# Editing a nanobody against phosphoribosylglycinamide formyltransferase

The target is phosphoribosylglycinamide formyltransferase from the Terrabacteria group.

Target sequence: MKLAIMASGRGSNAAAILGAVDRGDLHAHVTAIISNRTDAGVIDLAAQHGIPSHVVSRKDFDSRNAQQRRMLELLQMTHTDFVALAGFNSILKPEIVTAYPNQILNIHPSLLPAFAGGMAPQPQTEALKAGVKISGCTVHLVTNAIDAGPIVAQAPVPVLPDDTVDSLSKRILQQEHRLYPMVLQWFADGQTQISDGQVHVRSEENQVIWPKSEH

Starting nanobody, numbered sequentially along the chain: QVQLVESGGGLAKPGGSLRLSCVATGTGFDIIAMGWYRQAPGKDRELVAEITSRGNTNYADSVKGRFTISRDDAKNAVYLQMSDLKSEDTAVYYCNIDVYDRERGENPYKDYWGQGTRVTVSS

Structure prediction before any mutation:
């Protein structure tokens, strides 16, 4: 599976994906890392792994459509099969989404549909404010509906009595780093099928991934 | 904070015309690009037309020569003149603006969507 990673920051989920490739846990070839920021730490991560990185800055284009058309060209030039959004801080415009139907994944730091929208730490902040006792992360397919595409898998995380935004965010992030490479491997193995807006995984796979007690 | 108000949708006959309007209100932002998207039943949302602050336009192939986009910067408004309407033009039409938000921190570039206006072309 030829995989492109799109990111805007230091790329801790991108590092988890690359680590899984290096260990042989993820059967993918990462052909490109694309960022919309020149100062993104994920660019250094790409260099460390010998992966081509591409910076497509918003300020170089007349519109976000023009910027993302350039990103689409890069995905096509690198023969991308699948796109992983890993802390990408721009909403995909319809042209990219339509070009990669059911081929774009995102991870969100809540149990969707709860606390949809925004980026970390906003969903975690809202979870604490709401007083939920369980939160987690969700890997979903990207559609033109923000954070509302078909859910592939979820990993629940307990919300502890003394949690801060930071402590809850770190606990969720540990599960993101586990869940995202695992889901990518399901797609790499052809274990997934989409029917009626639902993602089906082979019956032996569990689309709810419980956290390990490793603390 | 940006708010979008869309109008001008409705029912048309084939070959007819409609004019969509979208007005952006709020403070603390600069509009860079304005556009219209549509979503037909059972299809993905697609770009119909876009116009940039420099006046550059981009049209979907399916509407070239039939639709015209324009903007009024004094009103923060974008218009879509739809002519020679076809049944295939039946969709919910969404206004979209691409902005520089002077009050947003790390990433000031974002977009806003209208709630949509329905266009029905009945044969």
């Amino acid at each position: 599976m030829k995989l492109a990673i799109m990111a805007s920051g230091r790329g801790s989920n991108a590092a988890a994906i690359l680590g899984a490739v290096d260990r042989g846990d993820l059967h993918a070839h990462v052909t490109a890392i694309i960022s919309n920021r020149t100062d993104a730490g994920v660019i250094d991560l790409a260099a460390q792994h010998g992966i081509p990185s591409h910076v497509v800055s918003r300020k170089d284009f007349d519109s976000r459509n023009a910027q993302q058309r350039r990103m689409l060209e890069l995905l096509q030039m690198t023969h991308t099969d699948f796109v992983a959004l890993a802390g990408f801080n721009s909403i995909l415009k319809p042209e990219i989404v339509t070009a990669y139907p059911n081929q774009i994944l995102n991870i969100h730091p809540s149990l969707l549909p709860a606390f949809a929208g925004g980026m970390a730490p906003q969903p975690q902040t809202e979870a604490l404010k709401a007083g939920v006792k369980i939160s987690g992360c969700t890997v979903h397919l990207v559609t033109n509906a923000i954070d509302a595409g078909p859910i592939v898998a979820q990993a629940p995380v307990p919300v502890l009595p003394d949690d801060t935004v930071d402590s809850l965010s770190k606990r969720i992030l540990q599960q993101e780093h586990r869940l995202y490479p695992m889901v990518l491997q399901w797609f790499a193995d052809g274990q997934t099928q989409i029917s009626d807006g639902q993602v089906h995984v082979r019956s032996e796979e569990n689309q709810v991934i419980w956290p390990k007690s490793e603390h | 904070q940006v708010q979008l108000v869309e109008s001008g949708g409705g029912l048309a006959k084939p070959g007819g015309s409609l004019r969509l309007s979208c007005v952006a209100t709020g403070t603390g932002f600069d509009i860079i690009a304005m556009g219209w998207y549509r979503q037909a039943p059972g299809k993905d949302r697609e770009l119909v037309a876009e116009i940039t602050s420099r006046g550059n336009t981009n049209y979907a192939d399916s509407v070239k020569g039939r639709f015209t986009i324009s903007r009024d910067d004094a009103k923060n408004a974008v218009y879509l003149q739809m002519s020679d309407l076809k049944s295939e033009d039946t969709a919910v039409y969404y206004c979209n603006i691409d902005v520089y938000d002077r009050e947003r921190g790390e990433n000031p570039y974002k977009d806003y969507w209208g709630q949509g206006t329905r266009v029905t072309v009945s044969s």

Every structure here, and every verdict on whether an edit strengthens, weakens or maintains binding, is computed rather than measured.

## CDR2 and CDR3 at target Asp62 and Arg64

Round 1 makes p.Asn56Gly in the binder's CDR2, where the asparagine hydrogen-bonds to target Asp62. The edit is expected to reduce affinity, so the starting sequence remains the working design. The variant cannot be placed reliably, but glycine plausibly gives up the bond and loosens the loop.

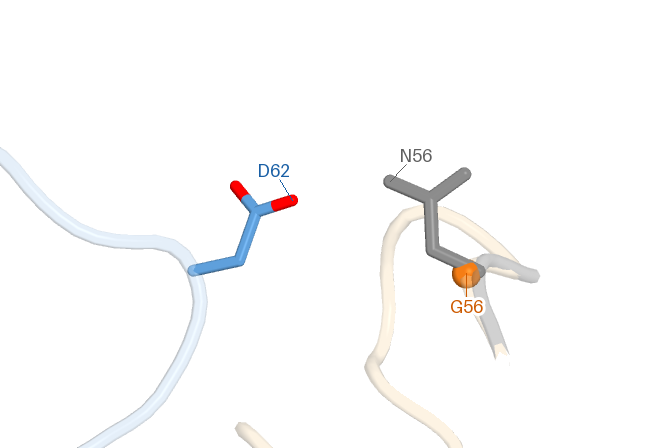
The p.Asn56Gly edit overlaid on the earlier pose, with the old side chain in gray, the new residue in orange and target Asp62 in blue. In every panel, a dashed line is a polar contact in that particular model; the text follows the consensus of the predictions, so the two can differ.

Round 2 tries p.Asp98Ile in CDR3. This aspartate lies against target Arg64 and hydrogen-bonds to its backbone. The calculation strongly disfavors the edit. No dependable binding mode emerges, perhaps because isoleucine brings neither a hydrogen-bonding side chain nor a negative charge to a basic patch.

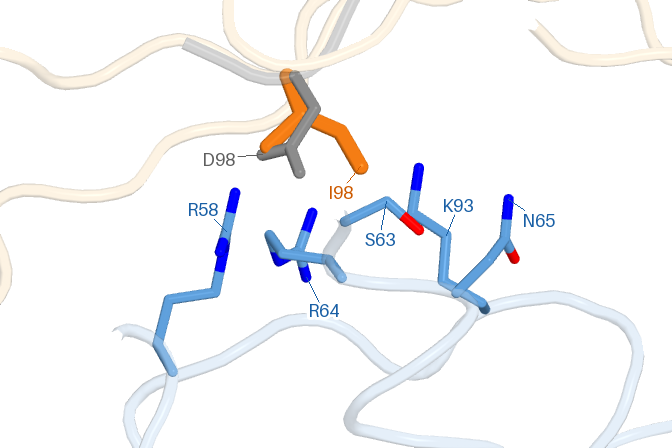
The p.Asp98Ile edit on the earlier pose, among target Arg58, Ser63, Arg64, Asn65 and Lys93.

In round 3, p.Asp98His replaces the same partner of target Arg64. The predicted effect is strongly negative, and the docking is uncertain. Histidine can form hydrogen bonds but is bulkier and mostly neutral, so polarity alone seems insufficient.

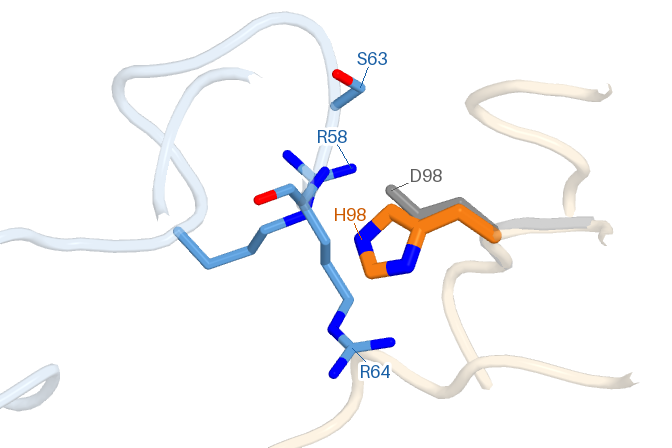
The p.Asp98His edit on the earlier pose, near target Arg58, Ser63 and Arg64.

Round 4 introduces p.Thr52Arg in CDR2, where threonine rests against target Asp62. This is expected to reduce affinity sharply. Arginine beside an aspartate sounds attractive, yet no convincing complex results; the long side chain probably does not fit where threonine sits.

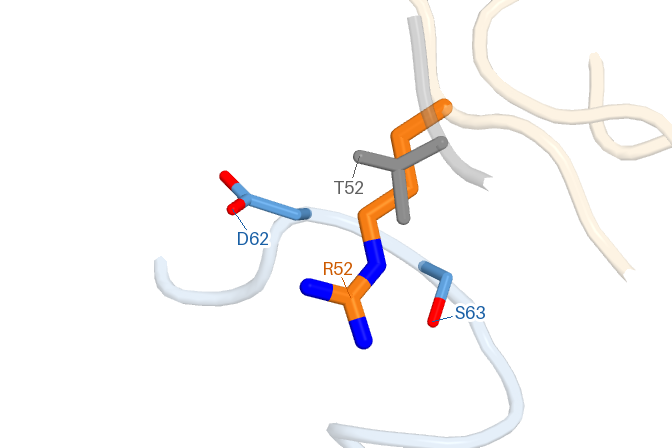
The p.Thr52Arg edit with target Asp62 and Ser63.

Round 5 combines p.Asn58Pro/p.Asn107Phe. Binder Asn58 in CDR2 grazes target Arg69, while Asn107 in CDR3 leans on target Asn89 and hydrogen-bonds to its backbone. The pair is disfavored by the calculation and has no well-defined placement. Proline could distort the backbone or phenylalanine could forfeit the hydrogen bond, and the two effects cannot be separated.

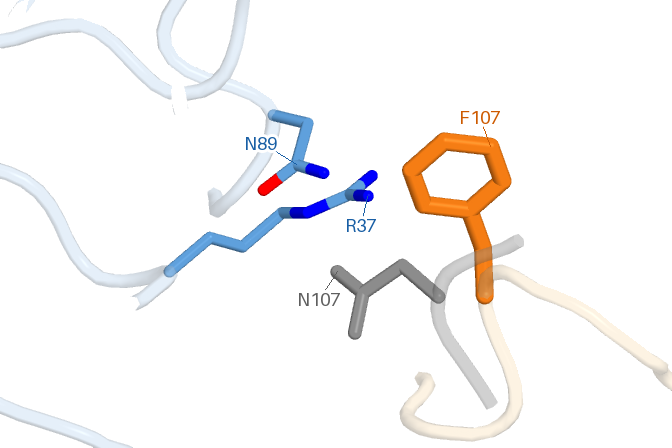
The p.Asn107Phe edit on the earlier pose, beside target Arg37 and Asn89.

Round 6 makes p.Asp98Tyr, again replacing the aspartate that holds the backbone of target Arg64. A large loss of affinity is predicted. The geometry is unresolved, but a big neutral ring presumably matches neither the space nor the charge here.

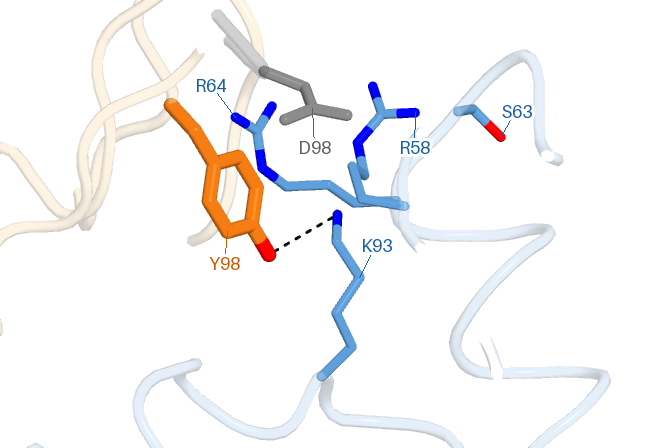
The p.Asp98Tyr edit with target Arg58, Ser63, Arg64 and Lys93.

Round 7 tests p.Asp111Glu in CDR3, where the aspartate forms salt bridges with target Arg64 and Lys93. The predicted effect is strongly negative, leaving the working design still unedited. No trustworthy pose is found. Since the charge is conserved, the extra methylene likely carries the carboxylate out of register with its partners.

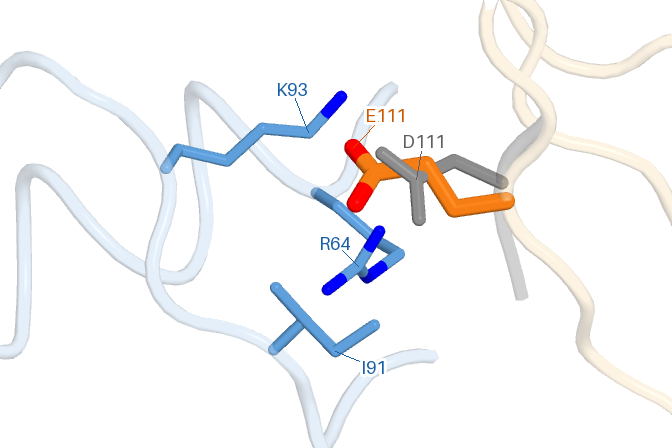
The p.Asp111Glu edit on the earlier pose, with target Arg64, Ile91 and Lys93.

## The CDRs along target Arg58 to Asn65

Round 8 makes p.Ile32Lys in CDR1, where isoleucine sits against target Arg58. The edit is expected to enhance affinity and enters the working design. Lys32 only brushes target Arg58 and Asp62, so direct contacts do not explain the gain. A polar side chain may simply suit this charged surface better.

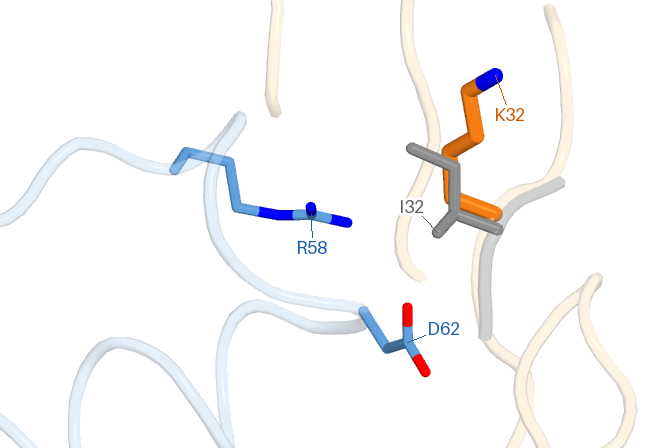
The p.Ile32Lys edit with target Arg58 and Asp62.

Round 9 applies p.Asn56Thr to the CDR2 residue that hydrogen-bonds to target Asp62. Predicted affinity is essentially unchanged, and Asn56 stays. Threonine also bonds to Asp62, which, taken with the glycine result, suggests that the bond matters more than which small polar residue supplies it.

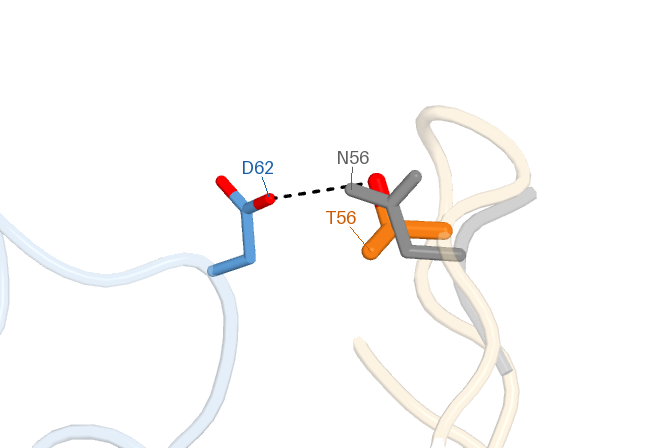
The p.Asn56Thr edit beside target Asp62.

In round 10, p.Glu50Ser replaces a CDR2 glutamate that hydrogen-bonds to target Ser63 and Asn65 and presses against the latter. The calculation strongly disfavors it. Serine keeps no consistent contact with the target and is probably too short to reach either partner.

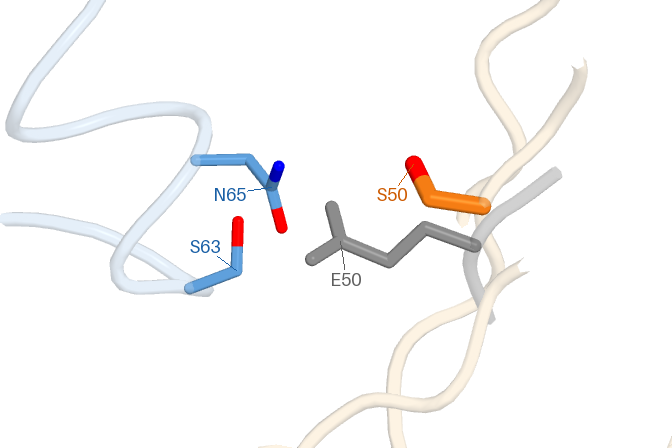
The p.Glu50Ser edit with target Ser63 and Asn65.

Round 11 repeats p.Asp98Tyr, now with Lys32 in the binder. Here Asp98 forms a salt bridge with target Arg58 in addition to its contacts with Arg64. The predicted effect is again strongly negative. The complex is poorly defined, and the need for an acid at this position appears to persist.

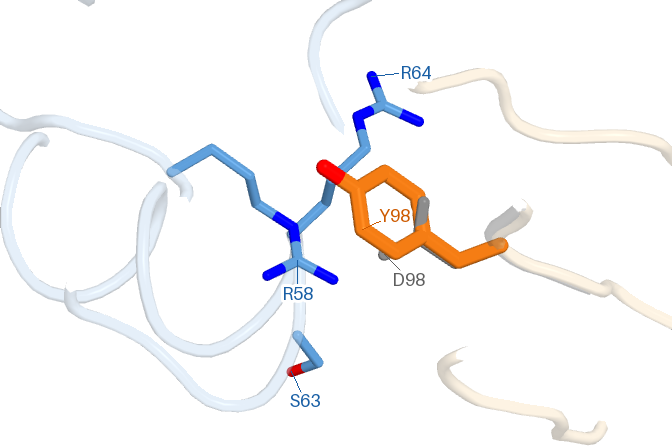
The p.Asp98Tyr edit on the earlier pose, near target Arg58, Ser63 and Arg64.

Round 12 makes p.Ala33Lys in CDR1, where alanine lightly contacts target Asp62 and Ser63. Affinity is expected to fall steeply, and the alanine is kept. The variant finds no reliable fit, possibly because there is little room between this position and the target loop.

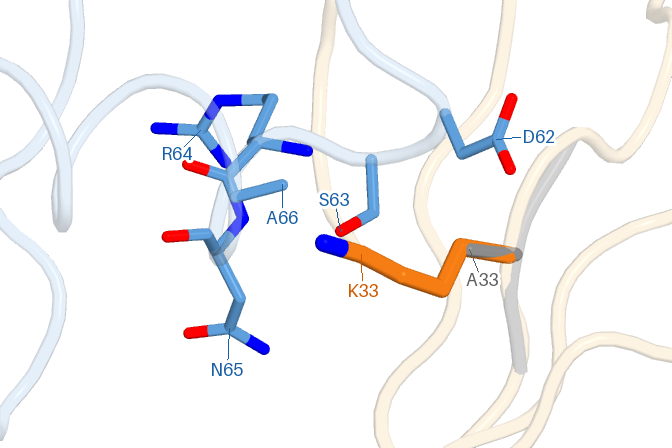
The p.Ala33Lys edit on the earlier pose, facing target Asp62 through Ala66.

Round 13 tries p.Tyr109Gly, removing a CDR3 ring that lies against target Arg58. The predicted effect is neutral, and the working design retains tyrosine. Gly109 makes no lasting contact, but binder Tyr100 now meets target Arg58, and binder Glu106 hydrogen-bonds to target Thr38, including its backbone. These contacts may offset the missing ring.

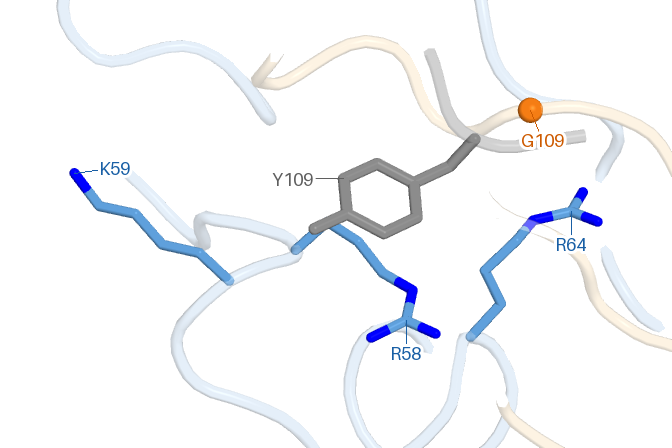
The p.Tyr109Gly edit with target Arg58, Lys59 and Arg64.

Round 14 pairs p.Thr52Arg/p.Arg54Tyr in CDR2. Both original residues engage target Asp62, threonine by packing and arginine through a salt bridge. The combination is strongly disfavored by the calculation and leaves the binding mode uncertain. Because p.Thr52Arg alone is already very costly, this says little about Tyr54.

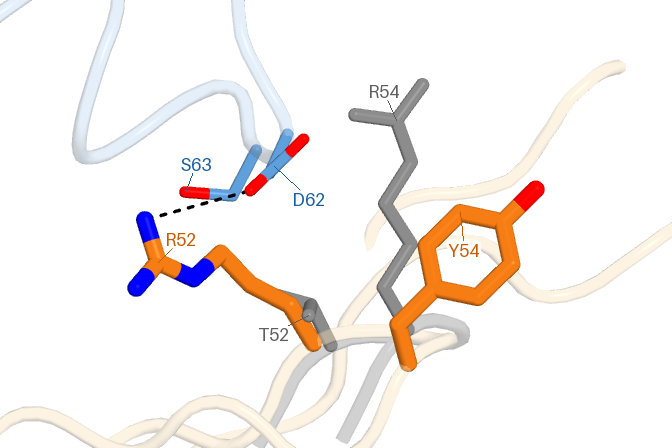
The p.Thr52Arg/p.Arg54Tyr edits with target Asp62 and Ser63.

Round 15 brings p.Asn58Val/p.Tyr109Glu. Binder Asn58 skims target Arg69, and Tyr109 rests on target Arg58. Together the edits are expected to enhance affinity greatly, and both join the working design. Val58 remains in marginal contact with Arg69, whereas Glu109 forms a salt bridge with target Arg58 and lies against Arg64. Another acid facing this basic patch is the likelier explanation, although neither edit is tested alone.

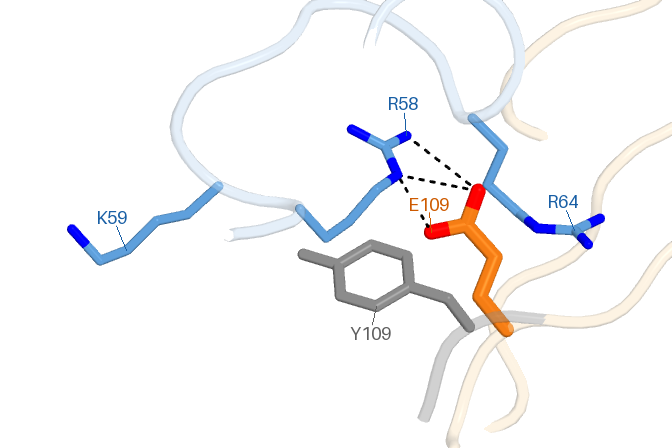
The p.Tyr109Glu edit with target Arg58, Lys59 and Arg64.

## CDR3 in and around the basic patch

Round 16 makes p.Tyr100Lys at a CDR3 position with no persistent target contact in the working design. The predicted effect is positive, and the edit is carried forward. Lys100 does not engage the target either, but binder Pro108 now settles against target Asn89. The benefit may be indirect, through the shape of the loop.

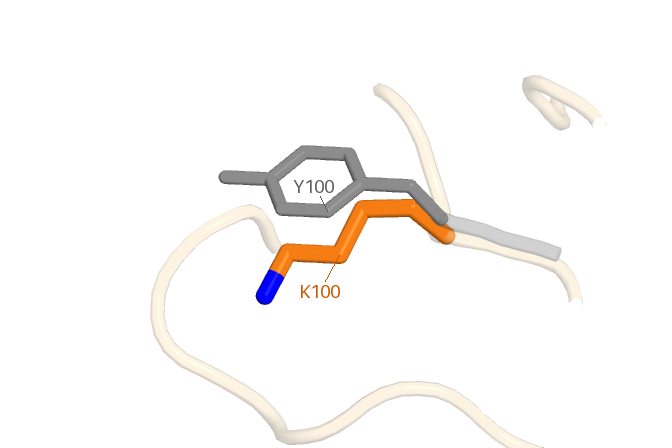
The p.Tyr100Lys edit, with no target residue near enough to draw.

Round 17 tests p.Asp98Glu. The aspartate now sits against target Arg64 and forms salt bridges with both Arg64 and Lys93. The edit is expected to reduce affinity and is not kept. Glutamate preserves those contacts, but binder Glu109 loses its packing against target Arg58. Retaining the charge may explain why the penalty is milder than with isoleucine, histidine or tyrosine, while the added length seems to disturb the neighboring fit.

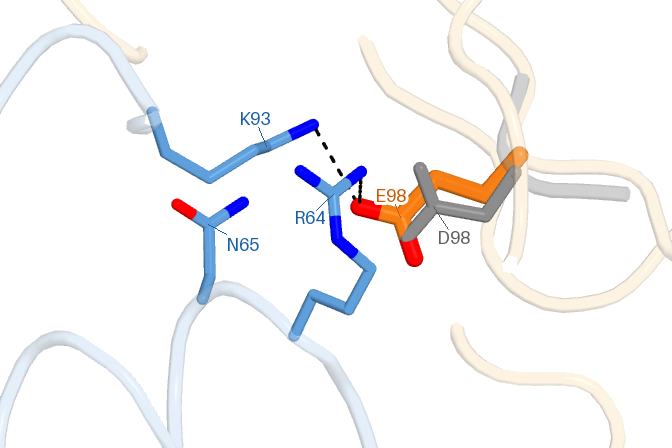
The p.Asp98Glu edit with target Arg64, Asn65 and Lys93.

## The whole interface

The best design overall carries p.Ile32Lys/p.Asn58Val/p.Tyr100Lys/p.Tyr109Glu. The calculation strongly favors it over the starting nanobody and models its interface with confidence.

Final sequence: QVQLVESGGGLAKPGGSLRLSCVATGTGFDIKAMGWYRQAPGKDRELVAEITSRGNTVYADSVKGRFTISRDDAKNAVYLQMSDLKSEDTAVYYCNIDVKDRERGENPEKDYWGQGTRVTVSS

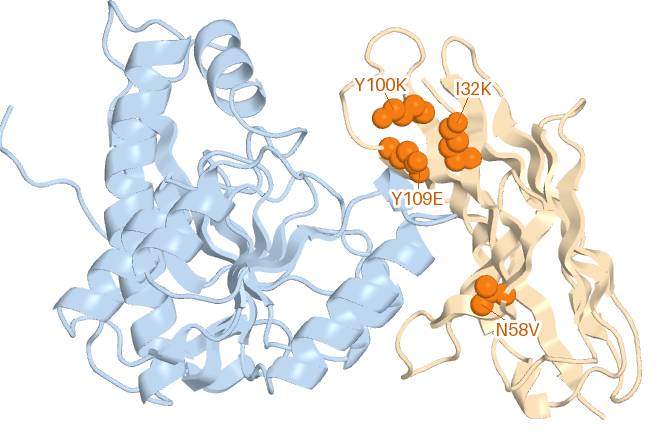
The final complex, with the target in pale blue, the binder in pale orange and the side chains that differ from the start as orange spheres.

The predictions favor an acidic CDR3 facing target Arg58, Arg64 and Lys93. Binder positions 98 and 111 do best as aspartate, with even glutamate disfavored. Position 109 is more tolerant, and glutamate there, introduced alongside Val58, accompanies the largest predicted gain.

Along target Asp62 to Asn65, the predictions favor well-placed hydrogen bonds and a close fit: a long polar glutamate at binder position 50, compact residues at 33 and 52, and asparagine or threonine at 56. Lysine is favored at binder positions 32 and 100, where it has little or no target contact.

Other modelled contacts go untested. Binder Tyr37 and Trp113 lie against target Pro94, and hydrogen bonds link binder Tyr37 to target Asn65, binder Asp44 to target Thr98 and Asn144, and binder Asn96 to target Lys93.

On these predictions, the things to avoid in the binder are removing or lengthening the acid at 98, lengthening the one at 111, shortening Glu50, stripping the side chain from 56, and putting long basic residues at 33 or 52, however inviting the nearby target Asp62 looks.